Tuning a nanobody against a Bacillales nucleotidase

The target is a nucleotidase from Bacillales.

Target sequence: MQRRLGFDIDGTITDPATFIPYINQDFHKNFTLDDISDYDLSKLLKIDESKFWEWMLVNEPTIYRDAPLIKQVDHILKRWHVDHELIFITARKKQYEAITVDWLKQHDIPYQHVELIGHHNKLAAVKKQGVELFFEDKHDNAVMIAEECGIPVILFDTPYNRLPIPDEVIRVSNWQEAESWVENWLKEKRL

Starting nanobody, numbered sequentially along the chain: QVQLVESGGGLVQAGGSLKVSCAASGRTSGIDIMAWFRQAPGKEREFVSGIWSNGGTFYADSVKGRFTISRDNTKNTVSLQMDSLKPEDTAVYYCAAIRPSPGLGIHPVGEYYWGQGTQVTVSS

Folding the sequences together gives this model.
Amino acid sequence: MQRRLGFDIDGTITDPATFIPYINQDFHKNFTLDDISDYDLSKLLKIDESKFWEWMLVNEPTIYRDAPLIKQVDHILKRWHVDHELIFITARKKQYEAITVDWLKQHDIPYQHVELIGHHNKLAAVKKQGVELFFEDKHDNAVMIAEECGIPVILFDTPYNRLPIPDEVIRVSNWQEAESWVENWLKEKRL
Amino acid sequence: QVQLVESGGGLVQAGGSLKVSCAASGRTSGIDIMAWFRQAPGKEREFVSGIWSNGGTFYADSVKGRFTISRDNTKNTVSLQMDSLKPEDTAVYYCAAIRPSPGLGIHPVGEYYWGQGTQVTVSS
Repeated sequence: MQRRLGFDIDGTITDPATFIPYINQDFHKNFTLDDISDYDLSKLLKIDESKFWEWMLVNEPTIYRDAPLIKQVDHILKRWHVDHELIFITARKKQYEAITVDWLKQHDIPYQHVELIGHHNKLAAVKKQGVELFFEDKHDNAVMIAEECGIPVILFDTPYNRLPIPDEVIRVSNWQEAESWVENWLKEKRL
Repeated sequence: QVQLVESGGGLVQAGGSLKVSCAASGRTSGIDIMAWFRQAPGKEREFVSGIWSNGGTFYADSVKGRFTISRDNTKNTVSLQMDSLKPEDTAVYYCAAIRPSPGLGIHPVGEYYWGQGTQVTVSS
């Protein structure tokens, strides 16, 4: 049975540490991913949100263009693409569509649809696309999607998302664990 | 909900000057950044300059020292004075109005409103 799988991009299929080298260079820091205990990087940097916003407007295109793919994700997605629809739903702004599509092509990532929504709230897009399983790295998105759409959500463990989760959110340490869970879920759906 | 109308584009020779302007109307409350982006043929849209409602300005390195952004909060207008223009400044210039939202994270998010753009052409 063909399923519709939905994926965040940043921190989910890209390395969650993608922004760290740029932050360390420009703000003269030595952060590692373990230091990133809050999704709000301006708090971590102890700078005004305005200064961080200015920095992001200048640097976002380069960071997205050069974001590292998580190892083996392309192979997993290629296997799923044989029988299932892959839909990307990302908070990236629409003006970064060409960069995002080029990045997916560069990494040979298959998909049916990419939706750049420009905000954190993915509910409307998840419902519109008929997504049956979603993959996320942001705690409040994962909880909101699971509760409001009534679907399971895979949450990739990172230091910035370690708040309590409901039963419908499945915390995994890596894509191998995610794949194992999804394969079992697919078997259950056939029954 | 926010309409942006650019004006002032045109053709100018290298080394010349041009001023583009943008007027915002509609639901403008909470618009904290007004900005200019540009897009040359075959290239992606790139940031040029921004201005906060409190008057703070910031610039891409490629235009720093040549371009000056200004804002009139009572008229909800932003202007970009472009001096010492070069052929590589040729692009469609887009006005953006940005309502930042809470929860800046890895992605700074907010509502972006775009104008239709105005062409700036710099001949050699």

All structures and binding outcomes here are computed predictions, not measurements.

Step 1 changes the binder's Tyr112 to Arg in CDR3, where the tyrosine rests against target Trp53 and Lys93. This replacement probably impairs binding severely compared with the starting design, which remains the running best. No reliable bound arrangement emerges. A plausible reason is that arginine brings positive charge next to the target's positive Lys93.

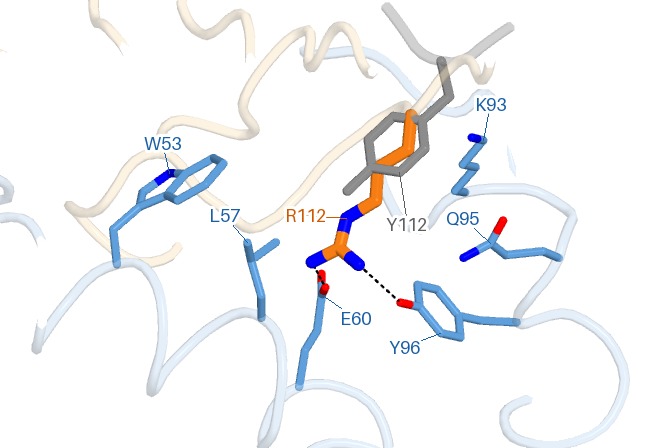
Tyr112 to Arg, with the old side chain gray, the new one orange and target residues, including Trp53 and Lys93, blue. Throughout, dashed lines are the polar contacts of just the one model drawn; the discussion ignores those that don't recur across predictions.

Step 2 combines Ile33 to Phe in CDR1 with His107 to Glu in CDR3. The isoleucine touches target Trp53, while the histidine hydrogen-bonds to target Asp10 and Tyr64 and touches Ala91. With both replacements present, predicted binding appears greatly diminished. The model cannot place the binder with confidence. Glutamate may repel target Asp10, although the larger ring could also contribute.

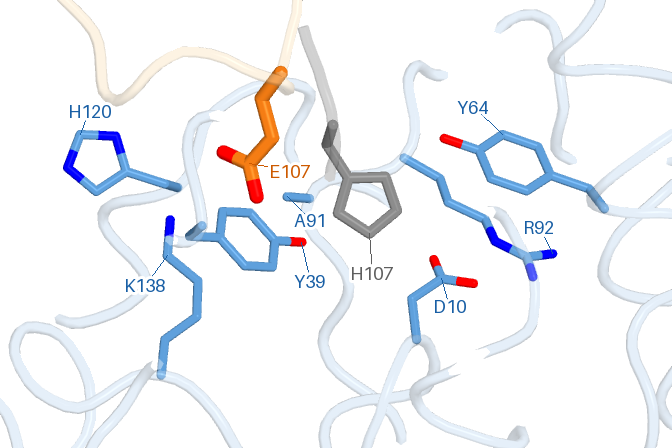
His107 to Glu, with target Asp10, Tyr64 and Ala91.

Step 3 changes Gly105 to Ser and Pro108 to Tyr in CDR3. The glycine only grazes the target around Tyr39, and the proline lies against target Trp53 and Met56. Following these replacements, the binder is expected to bind less tightly. Serine meets target Tyr39, but tyrosine faces target His119 and His120, so losing the proline's nonpolar fit may be the cost.

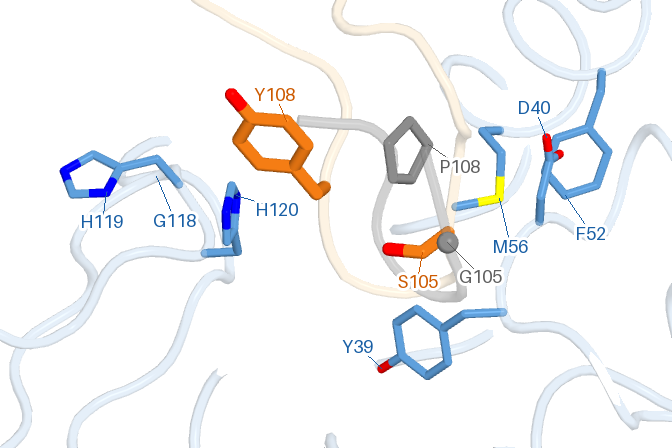
Pro108 to Tyr and Gly105 to Ser, with target Tyr39, Met56, His119 and His120.

Step 4 pairs Trp52 to Lys in CDR2 with Val109 to Leu in CDR3. The tryptophan covers target Ser50, Trp53 and Glu54, hydrogen-bonding to the last, and the valine touches target His119 and His120. The pair is predicted to impair binding severely. No dependable complex forms, perhaps because flexible lysine cannot supply a broad aromatic face, though neither replacement is tested alone.

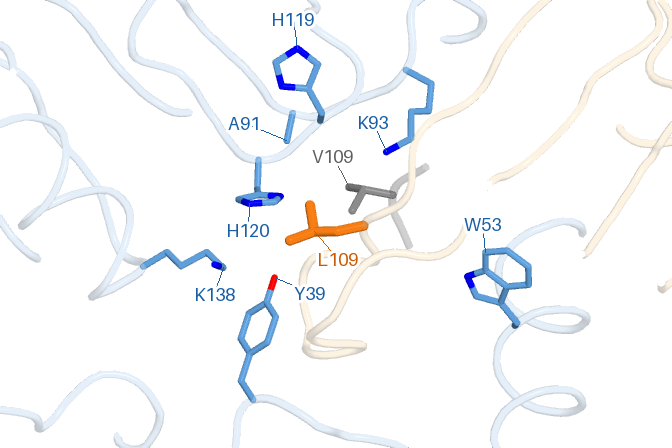
Val109 to Leu, with target Lys93, His119 and His120.

Step 5 changes Tyr112 to Asp, again removing the ring beside target Trp53 and Lys93. In its presence, modelled binding appears essentially unaffected, and the running best stays. Aspartate forms a salt bridge with target Lys93, which may offset the lost ring contact. The contrast with arginine suggests that charge matters here.

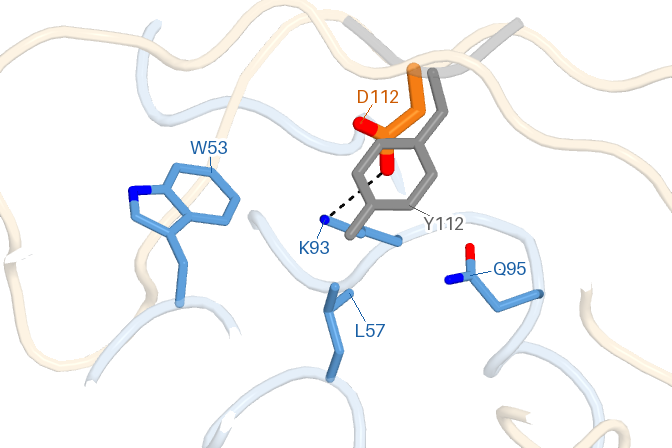
Tyr112 to Asp, with target Trp53 and Lys93.

Step 6 changes Ile98 to Val and His107 to Thr in CDR3. The isoleucine contacts target Trp53, and the histidine bonds to target Asp10 and Tyr64. The resulting binder is expected to hold the target less tightly. Valine still reaches Trp53, while threonine touches target Ala91 and makes a backbone hydrogen bond to target His120. Its short side chain may leave the histidine's site underfilled.

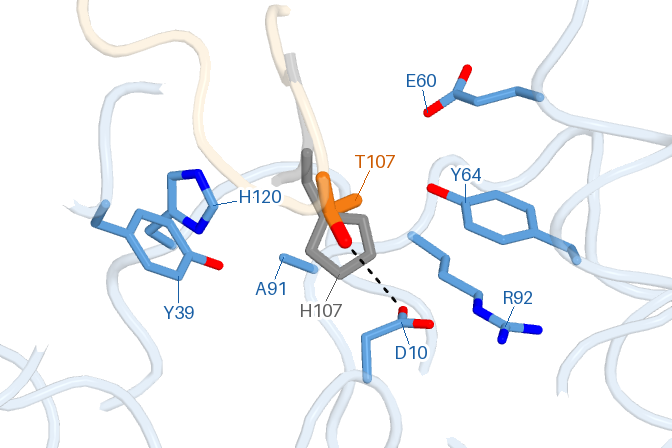
His107 to Thr, with target Tyr64, Ala91 and His120.

Step 7 combines Phe58 to Asn in CDR2 with Tyr112 to Trp. The phenylalanine leans on target Glu54 and Leu57, the tyrosine on target Trp53 and Lys93. Together they probably weaken binding a great deal. The binder's predicted placement is uncertain, so contacts cannot distinguish the loss of one ring from the enlargement of another.

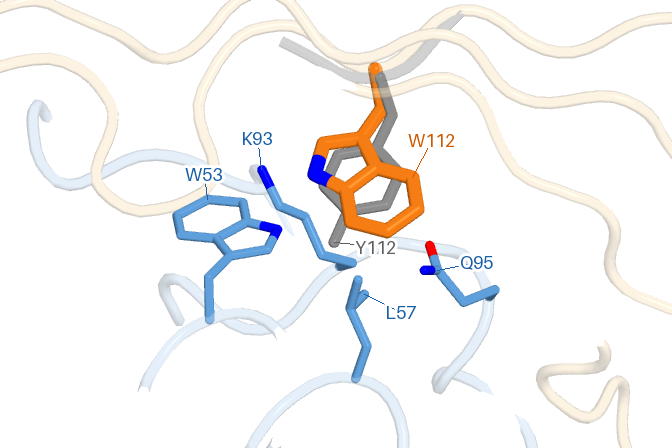
Tyr112 to Trp, overlaid on the earlier pose, with target Trp53, Leu57 and Lys93.

Step 8 changes His107 to Phe and Tyr112 to Phe, altering the partners of target Asp10 and Tyr64 and of target Trp53 and Lys93, respectively. With these replacements, predicted binding appears diminished. Binder Phe107 meets target Phe19, Met56 and Lys138, and binder Phe112 adds target Leu57. However, the histidine's hydrogen bonds vanish and binder Leu104 leaves target Glu49 and Trp53. In this arrangement the losses seem to outweigh the gains.

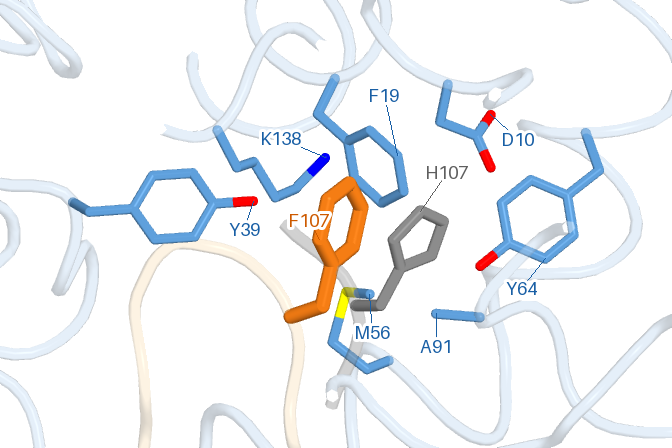
His107 to Phe, with target Phe19, Met56 and Lys138.

Step 9 pairs Phe58 to Asn with His107 to Glu, removing the ring on target Glu54 and Leu57 and the histidine bonded to target Asp10 and Tyr64. This binder is predicted to bind far less tightly. It finds no convincing position on the target. Lost nonpolar surface and repulsion from Asp10 are both plausible causes.

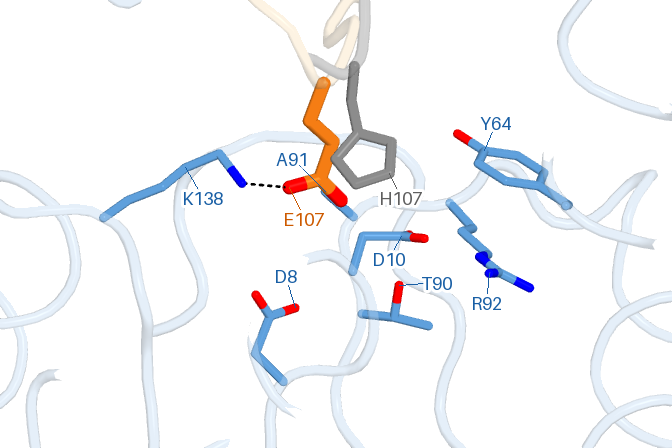
His107 to Glu, with target Asp8, Asp10 and Tyr64.

Step 10 changes Pro100 to Thr and His107 to Phe in CDR3. The proline touches target Trp53, and the histidine sits among target Asp10, Tyr64 and Ala91. The pair is predicted to improve binding, and both replacements enter the running best. Threonine keeps the Trp53 contact, while phenylalanine nestles among target Trp55, Met56, Glu60, Ile63 and Tyr64, a largely nonpolar helical surface that should suit an aromatic ring. The ring sits differently than in step 8, possibly because removing proline lets the loop adjust, but position 112 also differs between the two variants.

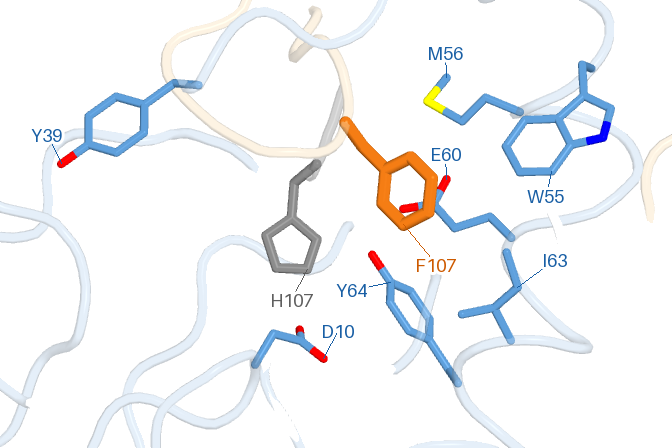
His107 to Phe, with target Trp55, Met56, Ile63 and Tyr64.

Step 11 changes Ile106 to Trp and Pro108 to Val in CDR3. The isoleucine contacts target Phe19 and Leu41, the proline target Phe52, Trp53 and Met56. In their presence, modelled binding appears sharply diminished. There is no trustworthy complex to inspect. Tryptophan may be too bulky, or the loop may need this proline's rigid shape.

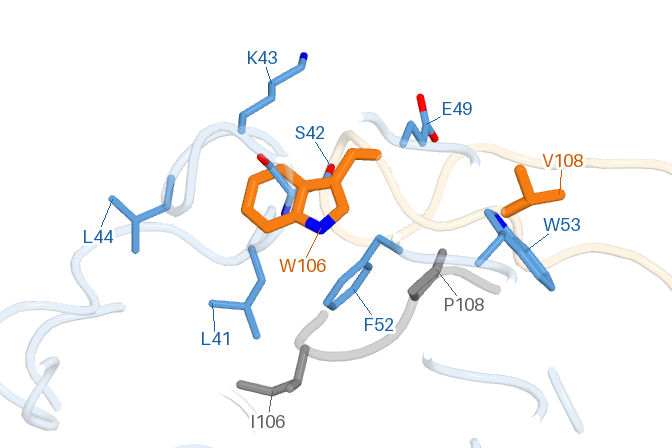
Ile106 to Trp and Pro108 to Val, overlaid on the earlier pose, with target Leu41, Phe52 and Trp53.

Step 12 changes Leu104 to Glu and Gly105 to Asp in CDR3. The leucine now touches target His120, and the glycine brushes target Tyr39 and Lys138. Following these replacements, the binder is expected to bind more tightly, and both are carried forward. Glutamate stays against His120, while aspartate hydrogen-bonds to it and forms a salt bridge with target Lys138. Binder Ile106 also regains a contact with target Tyr39. Complementary charge probably helps, though the two acids' contributions are not separated.

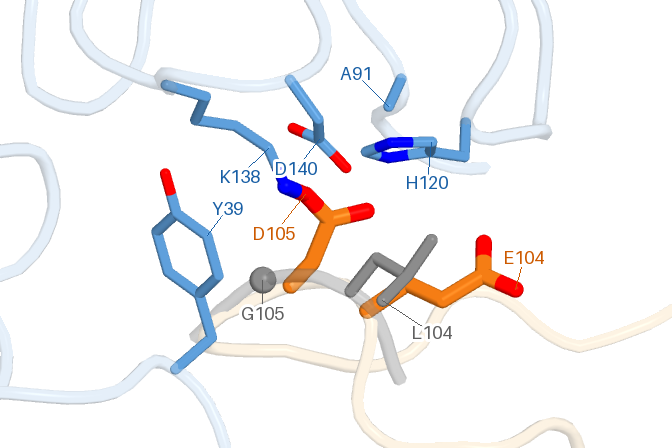
Gly105 to Asp and Leu104 to Glu, with target His120 and Lys138.

Step 13 combines Tyr59 to Phe in CDR2 with Val109 to Leu. The tyrosine scarcely reaches target Val58, and the valine lies against target Gly118 and His119. These probably make little difference to binding, and neither is kept. Phenylalanine has no consistent target contact, while leucine meets target Ala91, Lys93, His119 and His120. This apparent tolerance of leucine points toward the loss of binder Trp52 as the trouble in step 4, although the surrounding loop has since changed.

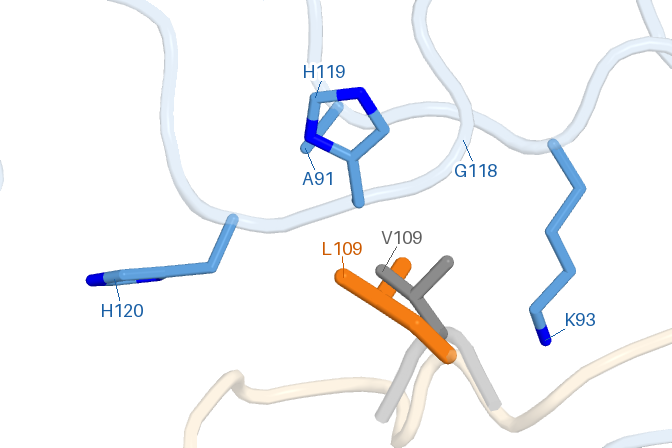
Val109 to Leu, with target Ala91, Lys93, His119 and His120.

Step 14 pairs Tyr59 to Phe with Gly110 to Arg in CDR3. The tyrosine skims target Val58, the glycine target Trp53 and Gly118. With this pair, predicted binding appears greatly reduced. No reliable complex emerges. Because Phe59 is tolerated in step 13, arginine is the likelier cause, perhaps through crowding or the loss of glycine's backbone freedom.

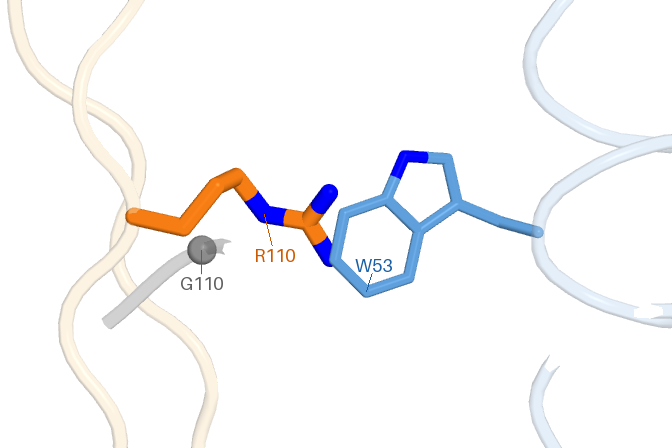
Gly110 to Arg, overlaid on the earlier pose, with target Trp53.

Step 15 changes Pro108 to Asp and Val109 to Thr. The proline fits against target Phe52, Trp53 and Met56, with a backbone hydrogen bond to target Lys93, and the valine touches target Gly118 and His119. Afterward, the binder is expected to bind much less tightly. Both new residues make only glancing contact, and binder Asp105 loses its hydrogen bond to target His120. These polar side chains seem poor substitutes for close nonpolar packing.

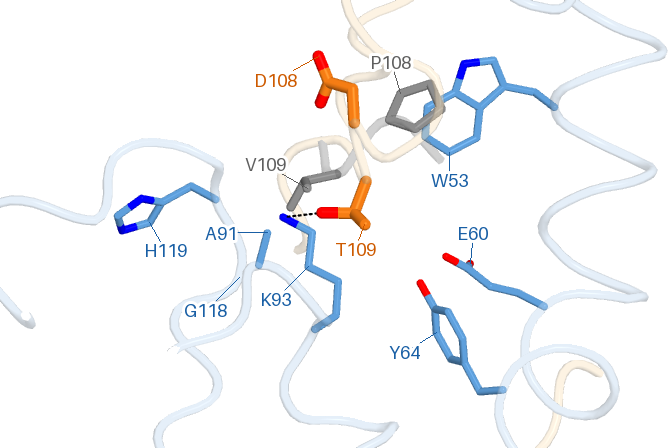
Pro108 to Asp and Val109 to Thr, with target Trp53, Glu60 and Lys93.

Step 16 changes Gly103 to Asp and Asp105 to Lys in CDR3. The glycine grazes target Asp40, and the old aspartate engages target His120 and Lys138. The replacements are predicted to impair binding. Binder Asp103 finds no steady partner, and lysine merely brushes target Lys138 and Asp140. Reversing the charge at 105, with the loss of its salt bridge and hydrogen bond, is the likely cause.

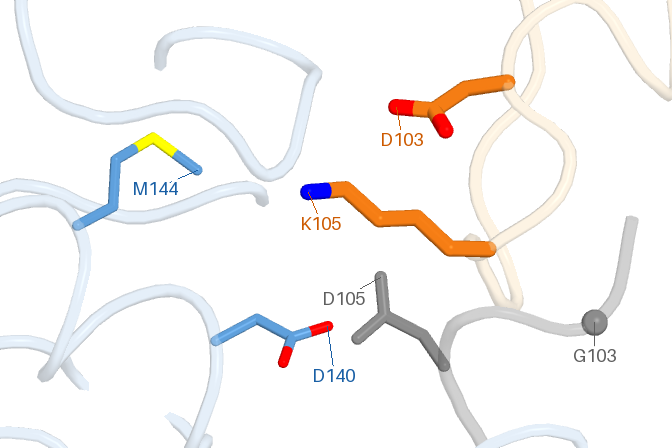
Asp105 to Lys and Gly103 to Asp, with the old binder overlaid on the new pose beside target Asp140 and Met144.

Step 17 changes only Tyr112 to Phe, where the tyrosine now touches target Leu57, Lys93 and Gln95. In its presence, computed binding appears enhanced, and this becomes the running best. Phenylalanine keeps those neighbors and adds target Trp53, while binder Phe107 gains target Phe19. Removing the hydroxyl may let the ring settle closer to nonpolar surface. The same two phenylalanines fare worse in step 8, suggesting that their value depends on the rest of CDR3.

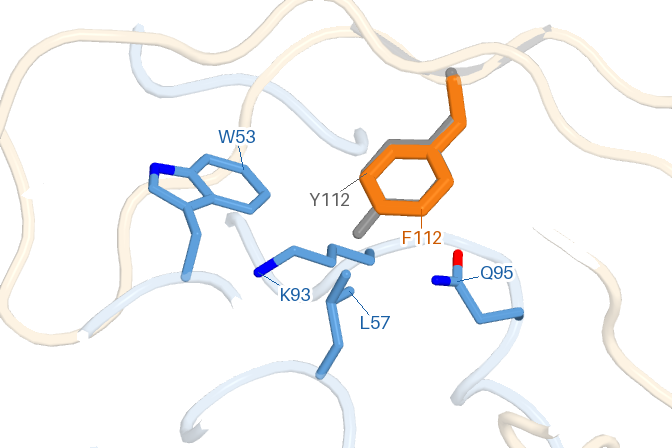
Tyr112 to Phe, with target Trp53, Leu57, Lys93 and Gln95.

Step 18 changes Phe107 to His, restoring the starting residue. The phenylalanine is surrounded by target Phe19, Phe52, Trp55, Met56, Glu60, Ile63 and Tyr64. Following this replacement, the binder is predicted to bind far less tightly, so phenylalanine stays. Histidine retains only target Phe19. This isolates the importance of binder Phe107 in the present loop, probably because a more polar ring suits the hydrophobic pocket poorly.

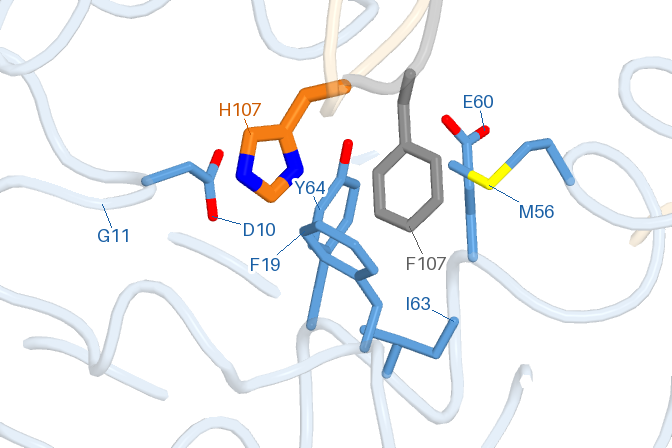
Phe107 to His, with target Phe19, Met56, Ile63 and Tyr64.

The overall best is the design from step 17, carrying Pro100 to Thr, Leu104 to Glu, Gly105 to Asp, His107 to Phe and Tyr112 to Phe. Its predicted binding is far better than the starting design's, and its interface is modelled with confidence.

Final sequence: QVQLVESGGGLVQAGGSLKVSCAASGRTSGIDIMAWFRQAPGKEREFVSGIWSNGGTFYADSVKGRFTISRDNTKNTVSLQMDSLKPEDTAVYYCAAIRTSPGEDIFPVGEFYWGQGTQVTVSS

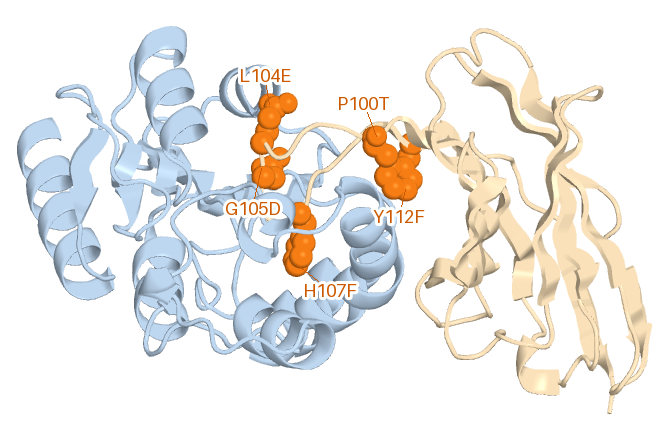
The whole final complex, with the target pale blue, the binder pale orange and side chains that differ from the start as orange spheres.

The predictions favor a binder whose CDR3 presents a nonpolar core. That means phenylalanine at 107 for the pocket around target Met56 and Tyr64, isoleucine at 106 against target Phe19, Tyr39 and Leu41, proline at 108 against target Phe52, Trp53 and Met56, and valine or leucine at 109 near target His119. Within this loop they prefer phenylalanine at 112, along with acidic residues at 104 and 105 facing target His120 and Lys138.

The favored design also keeps binder Phe47, Trp52 and Phe58 along the target helix from Ser50 to Val58, and binder Ile98 and Thr100 against target Trp53. In the binder's framework, Glu44 forms a salt bridge with target Arg65 and Trp114 touches target Gln95, though no step tests a framework position.

The predictions argue most directly against arginine at binder position 112 and against histidine at 107 in the final loop. With less certainty, because the replacements come in pairs, they also disfavor lysine at 105, glutamate or threonine at 107, bulky residues at 106 or 110, replacing Pro108, and stripping the aromatic rings from positions 52 and 58.